# Mutating a helical minibinder against a bdelloid phosphatase-domain protein

## The starting design

The starting design is a 64-residue minibinder that rests its second and third helices against a tyrosine specific protein phosphatases domain-containing protein from Bdelloidea. Every structure described here, and every gain, loss or lack of change in binding, is estimated by computation rather than measured.

Target sequence, possibly one domain of the protein: MNNQASMPPYFQWIIDKRLAICAHPFHASHIRYLLEQRIHTVISISDTYSSGIPNQSRADLHVHTINVPDGGAPTMQQCQQFVHRMEIARQREEGVVVECIRGKGSAGVLIGCYLLALWKVPPDYIVNHLRLIRPITLETSLQEQQLVDYHSTLAPTQRHFYAEVDQPHSWDIDTSYLNTTPLATPQQLSLA

Starting binder: MDEQERKLEEIKREVKVNNDSESLLQFYFRLFDLYVQSDDPEFKKRVYKLSKEVYKRYIKRIKQ

A model of the two together, with the target as the first chain:
Amino acid sequence: MNNQASMPPYFQWIIDKRLAICAHPFHASHIRYLLEQRIHTVISISDTYSSGIPNQSRADLHVHTINVPDGGAPTMQQCQQFVHRMEIARQREEGVVVECIRGKGSAGVLIGCYLLALWKVPPDYIVNHLRLIRPITLETSLQEQQLVDYHSTLAPTQRHFYAEVDQPHSWDIDTSYLNTTPLATPQQLSLA
Amino acid sequence: MDEQERKLEEIKREVKVNNDSESLLQFYFRLFDLYVQSDDPEFKKRVYKLSKEVYKRYIKRIKQ
């Protein structure tokens, strides 16, 4: 009974097995759920203080706190740091969860920065997409502008993703989670 | 190429006759997938243009 895992509040996969978002995981059963999902990295977004992740979970998780003032946007360095953490987790075949106290829009900025390169879509398309998936993301124009600014720092190859893989890249990730295809090139036959 | 064009034209036809919020949301995600799947900039531009219209209509429908 007490060893049973339970889903953290408002848990949702953004990219299956790779990237999720949730509200504060405050119970040991929530941490067990994350570990069962192979999520070993928690990116905690705080406007004033630490996330409060339960003490008994520390040994099995990589917890990183990103401090962003309420209504603000993560800095360029914080965005780059998040994307770097995503790459590290991918190399370990582990997932990442972004924990947002009270559904902060700055989570949408971090997630958007990763998705811009992964899906190779313009920033306003990602803004609209994230708002449809989780309506409380990207609440301010400052947050939207940081996505635009981050997008402008990407190399041309990071702005374009090809479903057919010529050679592996740092983003040669299992794209089956994209639910269609980018890949759903007309040749989705191999994925179905 | 022809398959992507067929899918876009099908969505265009459906958008003309379906304006409820659930349909608009479905159209949005279908357009998003079509955008991500394409390597053709001009096709992507056309998909994106329709997607912005669908998104705007959806938001208008759910606000009141």

Binder helix 2 lays L25, Y28, F29, F32, F35's starting residue Y35, and V36 across a patch formed by target W119, V121, P122, Y125, H129 and L132. From helix 3, Y48 and S51 hydrogen-bond to target D124 and Y125 respectively, while Y55 and Y58 lean on target L132. Each round mutates the working design, the best so far, and is compared with it.

## Round 1: R30E

R30E reverses the charge of a helix 2 residue that has no lasting contact with the target. Predicted affinity is about the same, so R30 stays. The binder shifts, but the glutamate finds no partner either, which probably explains the indifference.

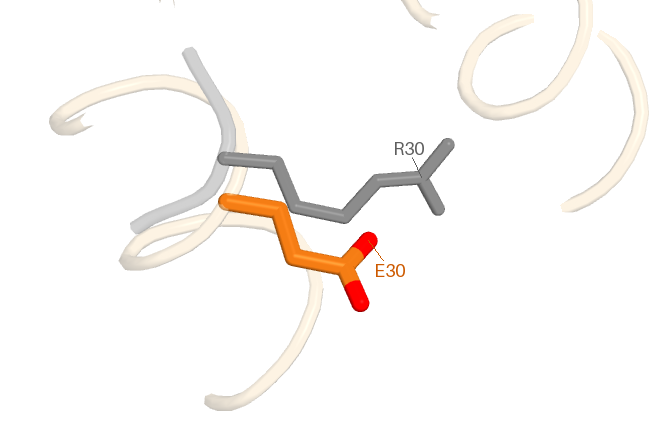
R30E, with no target residue near enough to draw; close-ups show the old side chain in gray, the new in orange and target residues in blue. The close-ups each come from a single predicted structure, whose polar contacts are dashed; the description keeps to bonds found in a majority of the models.

## Round 2: S51V and K52R

Both mutations fall in helix 3, where S51 touches and hydrogen-bonds to target Y125 and K52 has no regular partner. Predicted binding is much weaker, and the pair is dropped.

The binder adopts a different pose, with V51 against target W119 and R52 in a salt bridge with target D166. Valine lacks serine's hydroxyl, so the lost hydrogen bond may contribute, but the two mutations cannot be judged separately.

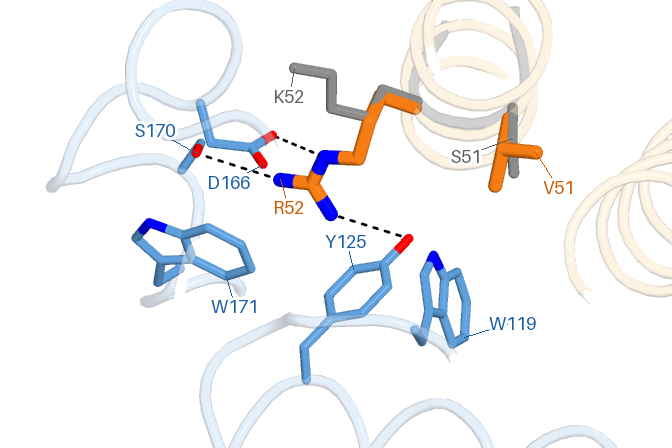
S51V and K52R with target W119, Y125, D166, S170 and W171, the old binder overlaid on the new pose.

## Round 3: K7R and Y28F

K7, in helix 1, has no persistent target contact. Y28, in helix 2, lies against target Y125, H129 and L132 and hydrogen-bonds to the H129 backbone. With K7R and Y28F, predicted affinity increases, and both enter the working design.

In a shifted pose, F28 gives up the hydrogen bond, keeps all three neighbors and adds target N128. R7 remains unengaged. A ring without a hydroxyl may settle more easily against this target helix, although neither mutation is tested alone.

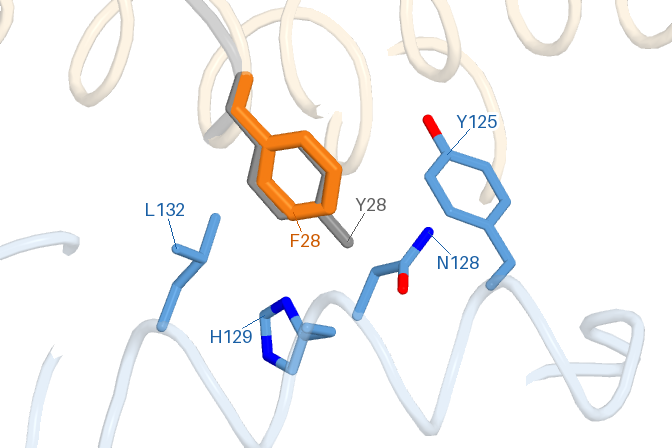
Y28F with target Y125, N128, H129 and L132, the old binder overlaid on the new pose.

## Round 4: L31Q and F32M

In helix 2, L31 only grazes target Y125, whereas F32 nestles among target W119, V121, Y125 and H129 and has a backbone hydrogen bond with Y125. By the model, the variant with L31Q and F32M is far less likely to bind, and it is set aside.

No reliable pose emerges. Trading a flat ring for flexible methionine could loosen the aromatic cluster, and a polar glutamine could disturb the binder's own packing.

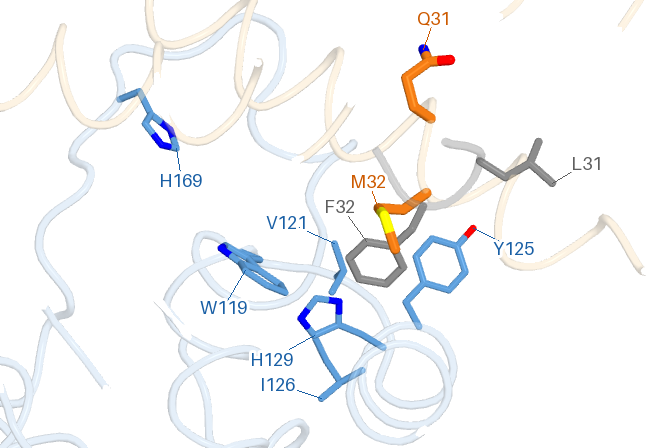
L31Q and F32M with target W119, V121, Y125, I126, H129 and H169.

## Round 5: Y55N

Y55N puts a small amide in place of a helix 3 ring that covers target N128 and L132. The mutation is predicted to destabilize the complex greatly, so Y55 is kept. The binder can no longer be placed with confidence. Asparagine is probably too short and polar to cover the target leucine, and it is also less favorable in a helix.

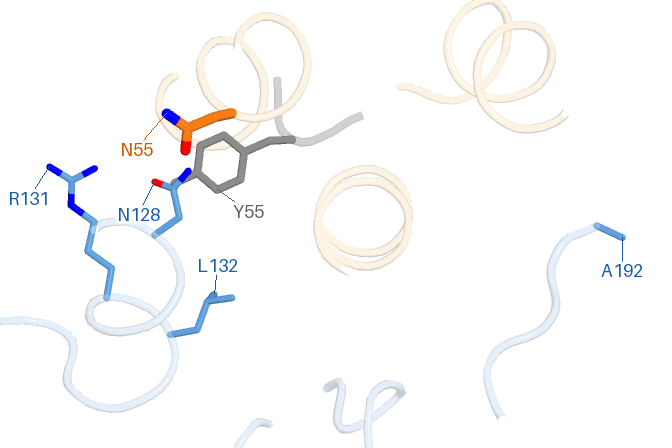
Y55N with target N128, R131, L132 and A192.

## Round 6: Y35F

Y35F removes the hydroxyl from a helix 2 ring that rests on target V121, P122 and Y125. Predicted binding is stronger, and F35 joins R7 and F28 in the working design.

The pose shifts, yet the ring keeps the same three neighbors, so contacts alone do not explain the gain. This largely nonpolar patch plausibly prefers phenylalanine, because burying a hydroxyl without a hydrogen-bond partner costs energy.

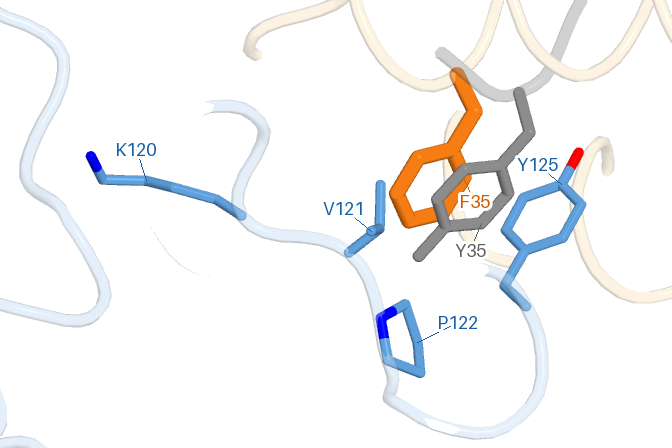
Y35F with target K120, V121, P122 and Y125.

## Round 7: F29L

In the working design, F29 of helix 2 reaches target H129, L132, I133 and W171. With leucine there, predicted affinity decreases sharply, and F29 stays.

L29 only brushes target H129, I133, Y177 and L178. As the binder shifts, its F32 also trades target V121 for I126. Hydrophobicity alone seems insufficient at position 29, since leucine lacks the reach and broad face of the ring.

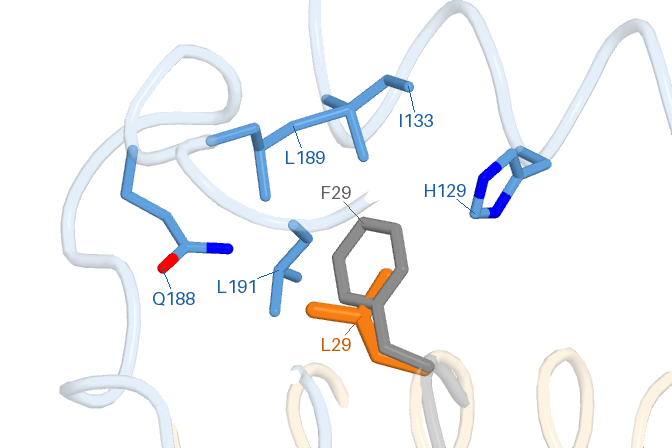
F29L with target H129, I133, Q188, L189 and L191, the old binder overlaid on the new pose.

## Round 8: Q4K

Q4K adds a positive charge in helix 1, where the glutamine has no stable target contact. Predicted binding is essentially unchanged, and the mutation is not kept. Despite a shift in pose, the lysine is equally unengaged, so its charge likely has little to act on.

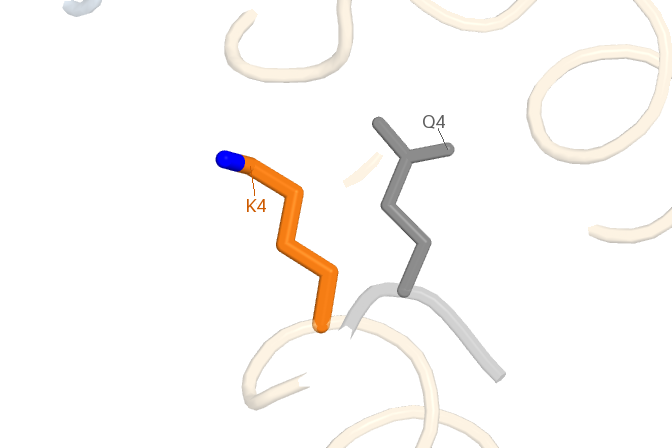
Q4K, with no target residue near enough to draw.

## Round 9: F29L and Q37R

F29L again replaces the ring that meets target H129, L132, I133 and W171, while Q37R replaces a helix 2 glutamine hydrogen-bonded to target Q167. The pair is predicted to destabilize the complex and is discarded.

In the shifted pose, L29 merely skims target H129 and R37 holds no lasting contact. The missing ring is the likely cause, given round 7, though the contacts do not explain why this loss is milder.

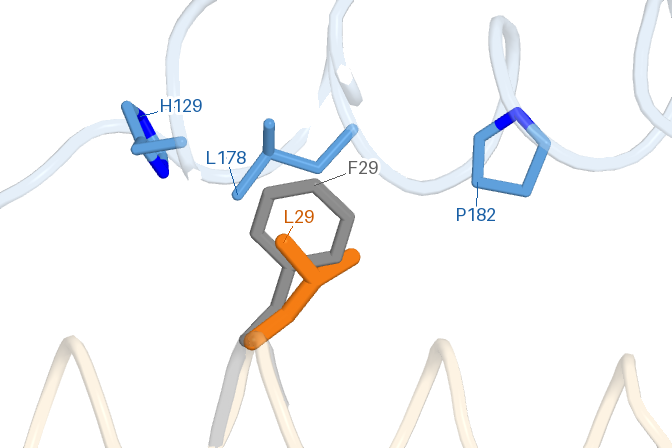
F29L with target H129, L178 and P182, the old binder overlaid on the new pose.

## Round 10: R30E

R30E returns, now alongside R7, F28 and F35, with the arginine still lacking a target partner. Predicted affinity holds roughly level, leaving the working design as it is. The pose shifts and E30 again engages nothing, suggesting that either charge is tolerated here.

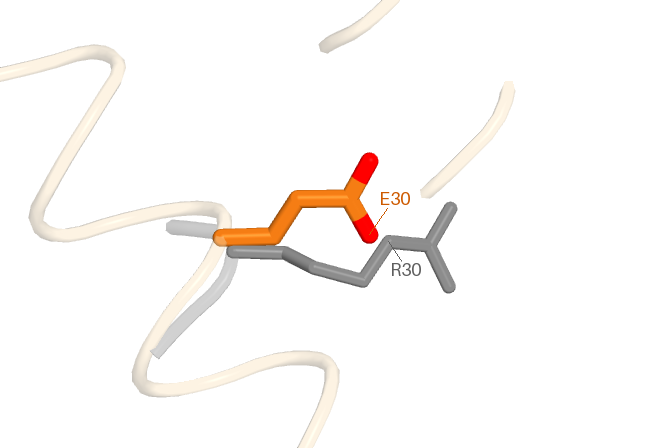
R30E, with no target residue in drawing range.

## Round 11: E3P and F29L

E3P alters a helix 1 residue outside the interface, and F29L removes the ring lying against target H129, L132, I133 and W171. Predicted binding is far weaker, so neither is carried forward.

The binder shifts, leaving L29 in faint contact with target H129 and L178. All three variants carrying L29 lose packing there, which points to the leucine more than the proline.

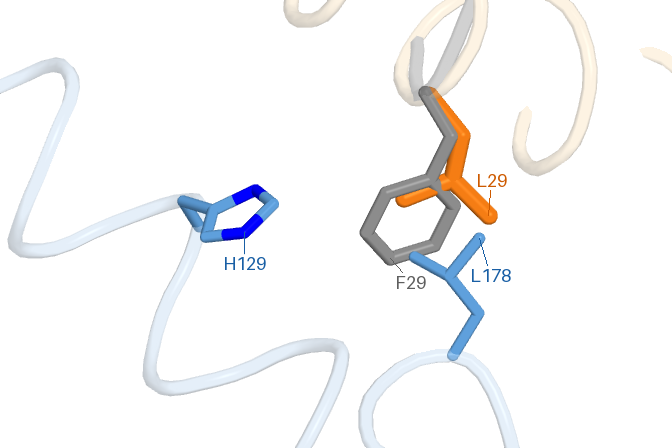
F29L with target H129 and L178, the old binder overlaid on the new pose.

## Round 12: E3P and Q37R

E3P and Q37R now come together with F29 intact. Of the old residues, only Q37 engages the target, through its hydrogen bond to Q167. By the model, the variant is about as likely to bind as the working design, which is retained.

The pose shifts, and neither new residue keeps a target contact. The hydrogen bond therefore looks dispensable, perhaps because water can replace it, and F29L becomes a still likelier cause of the losses in rounds 9 and 11.

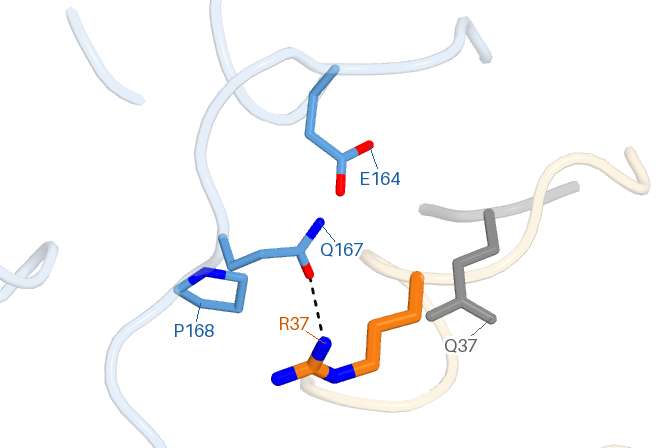
Q37R with target E164, Q167 and P168.

## Round 13: V36S and K52R

V36, in helix 2, sits against target W119 and P168, while K52 in helix 3 lightly touches target D124. With V36S and K52R, predicted affinity decreases steeply, and both are dropped.

In a different pose, S36 retains target W119 but loses P168, and R52 forms salt bridges with target D124 and D166. Serine may cover the nonpolar patch poorly, or arginine may draw the binder out of position, as it might have in round 2. Neither effect is isolated.

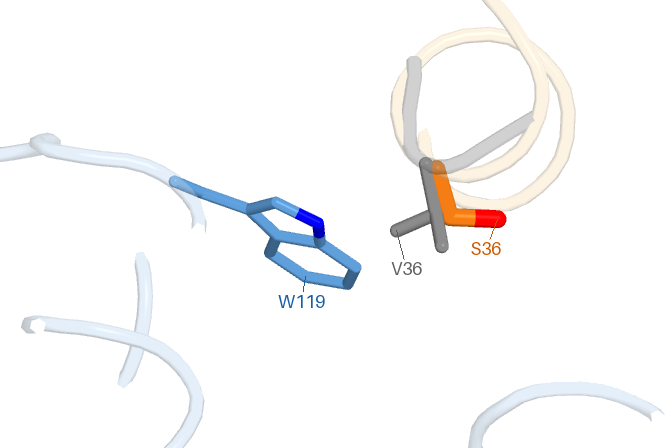
V36S with target W119, the old binder overlaid on the new pose.

## Round 14: E3P

E3P is now tried alone, replacing a glutamate with no regular target partner. Predicted binding stays about the same, and E3 remains. P3 is also clear of the interface. Proline often disrupts helices, but so near the start of one it probably costs little.

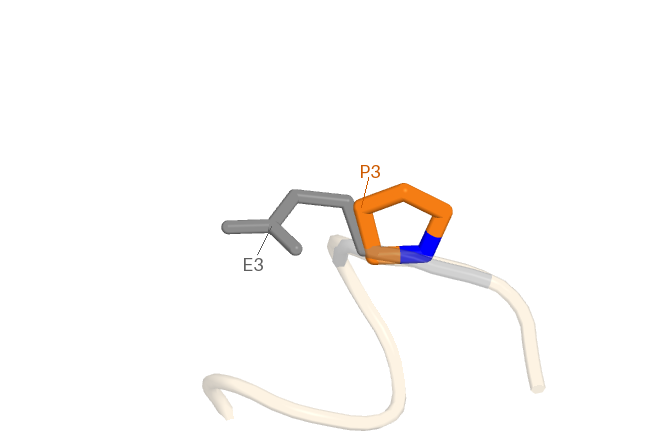
E3P, the old binder overlaid on the new pose, with no target residue near enough to draw.

## Round 15: K45R

K45R exchanges one positive side chain for another at a helix 3 position without sustained target contact. The predicted stability of the complex hardly changes, so K45 stays. The binder shifts but R45 gains no partner, consistent with a conservative change outside the contact surface.

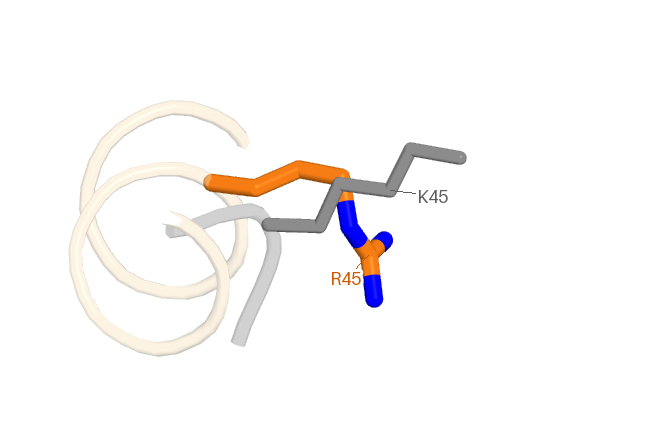
K45R, with no target residue in drawing range.

## Round 16: L25M and F32H

In helix 2, L25 rests on target L132, and F32 is surrounded by target W119, V121, Y125, H129 and P168. Together, L25M and F32H make predicted binding much weaker, and they are not kept.

In the shifted pose, M25 scarcely reaches target L132. H32 keeps target W119, Y125 and H129 and hydrogen-bonds to Y125, but loses V121 and P168. Binder F35 loses its packing with target P122 and Y125, as does binder Y48 with target D124. Meanwhile, binder K45 meets target Y162 and binder K52 forms a salt bridge with target D124. A smaller, polar ring may suit this hydrophobic site poorly, though L25M could share the responsibility.

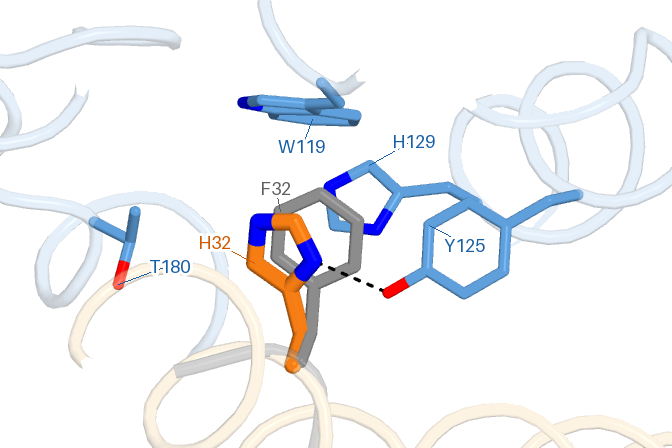
F32H with target W119, Y125, H129 and T180, the old binder overlaid on the new pose.

## The resulting design

The best design carries K7R, Y28F and Y35F. By the model, it is far more likely to bind than the starting design, and its interface is predicted with confidence.

Final binder: MDEQERRLEEIKREVKVNNDSESLLQFFFRLFDLFVQSDDPEFKKRVYKLSKEVYKRYIKRIKQ

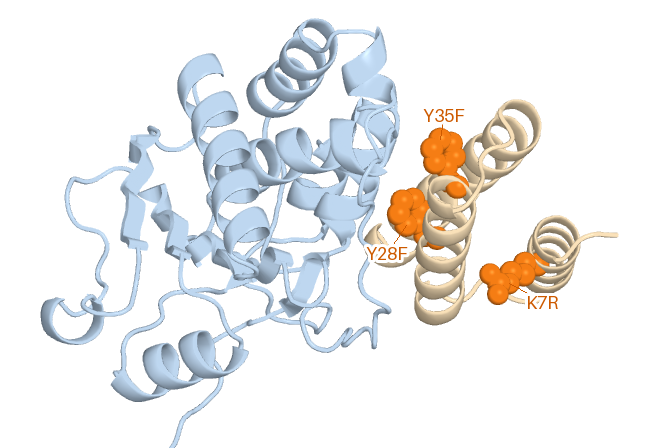
The whole final complex, with the target pale blue, the binder pale orange and the side chains changed by K7R, Y28F and Y35F as orange spheres.

## What this target wants from a binder

The predictions favor an aromatic, nonpolar face on binder helix 2. F28 and F29 cover target H129 and L132, F32 sits among target W119, V121, Y125 and H129, and F35 lies over target V121 and P122. Single mutations support phenylalanine over leucine at 29 and over tyrosine at 35, while the evidence at 28 and 32 comes from pairs. The aliphatic L25 and V36 flank these rings.

On helix 3, the predictions favor tyrosine over a small polar residue at 55, against target N128 and L132. The best design also keeps Y58 on target L132, and the hydroxyl-bearing Y48 and S51 hydrogen-bonded to target D124 and Y125, although none of these three is tested alone.

The predictions argue against shrinking the interface rings or making the hydrophobic face more polar. New salt bridges do not rescue the variants that lose their original packing, including both with K52R. The substitutions tried at binder positions 3, 4, 30, 37 and 45 leave predicted binding about the same.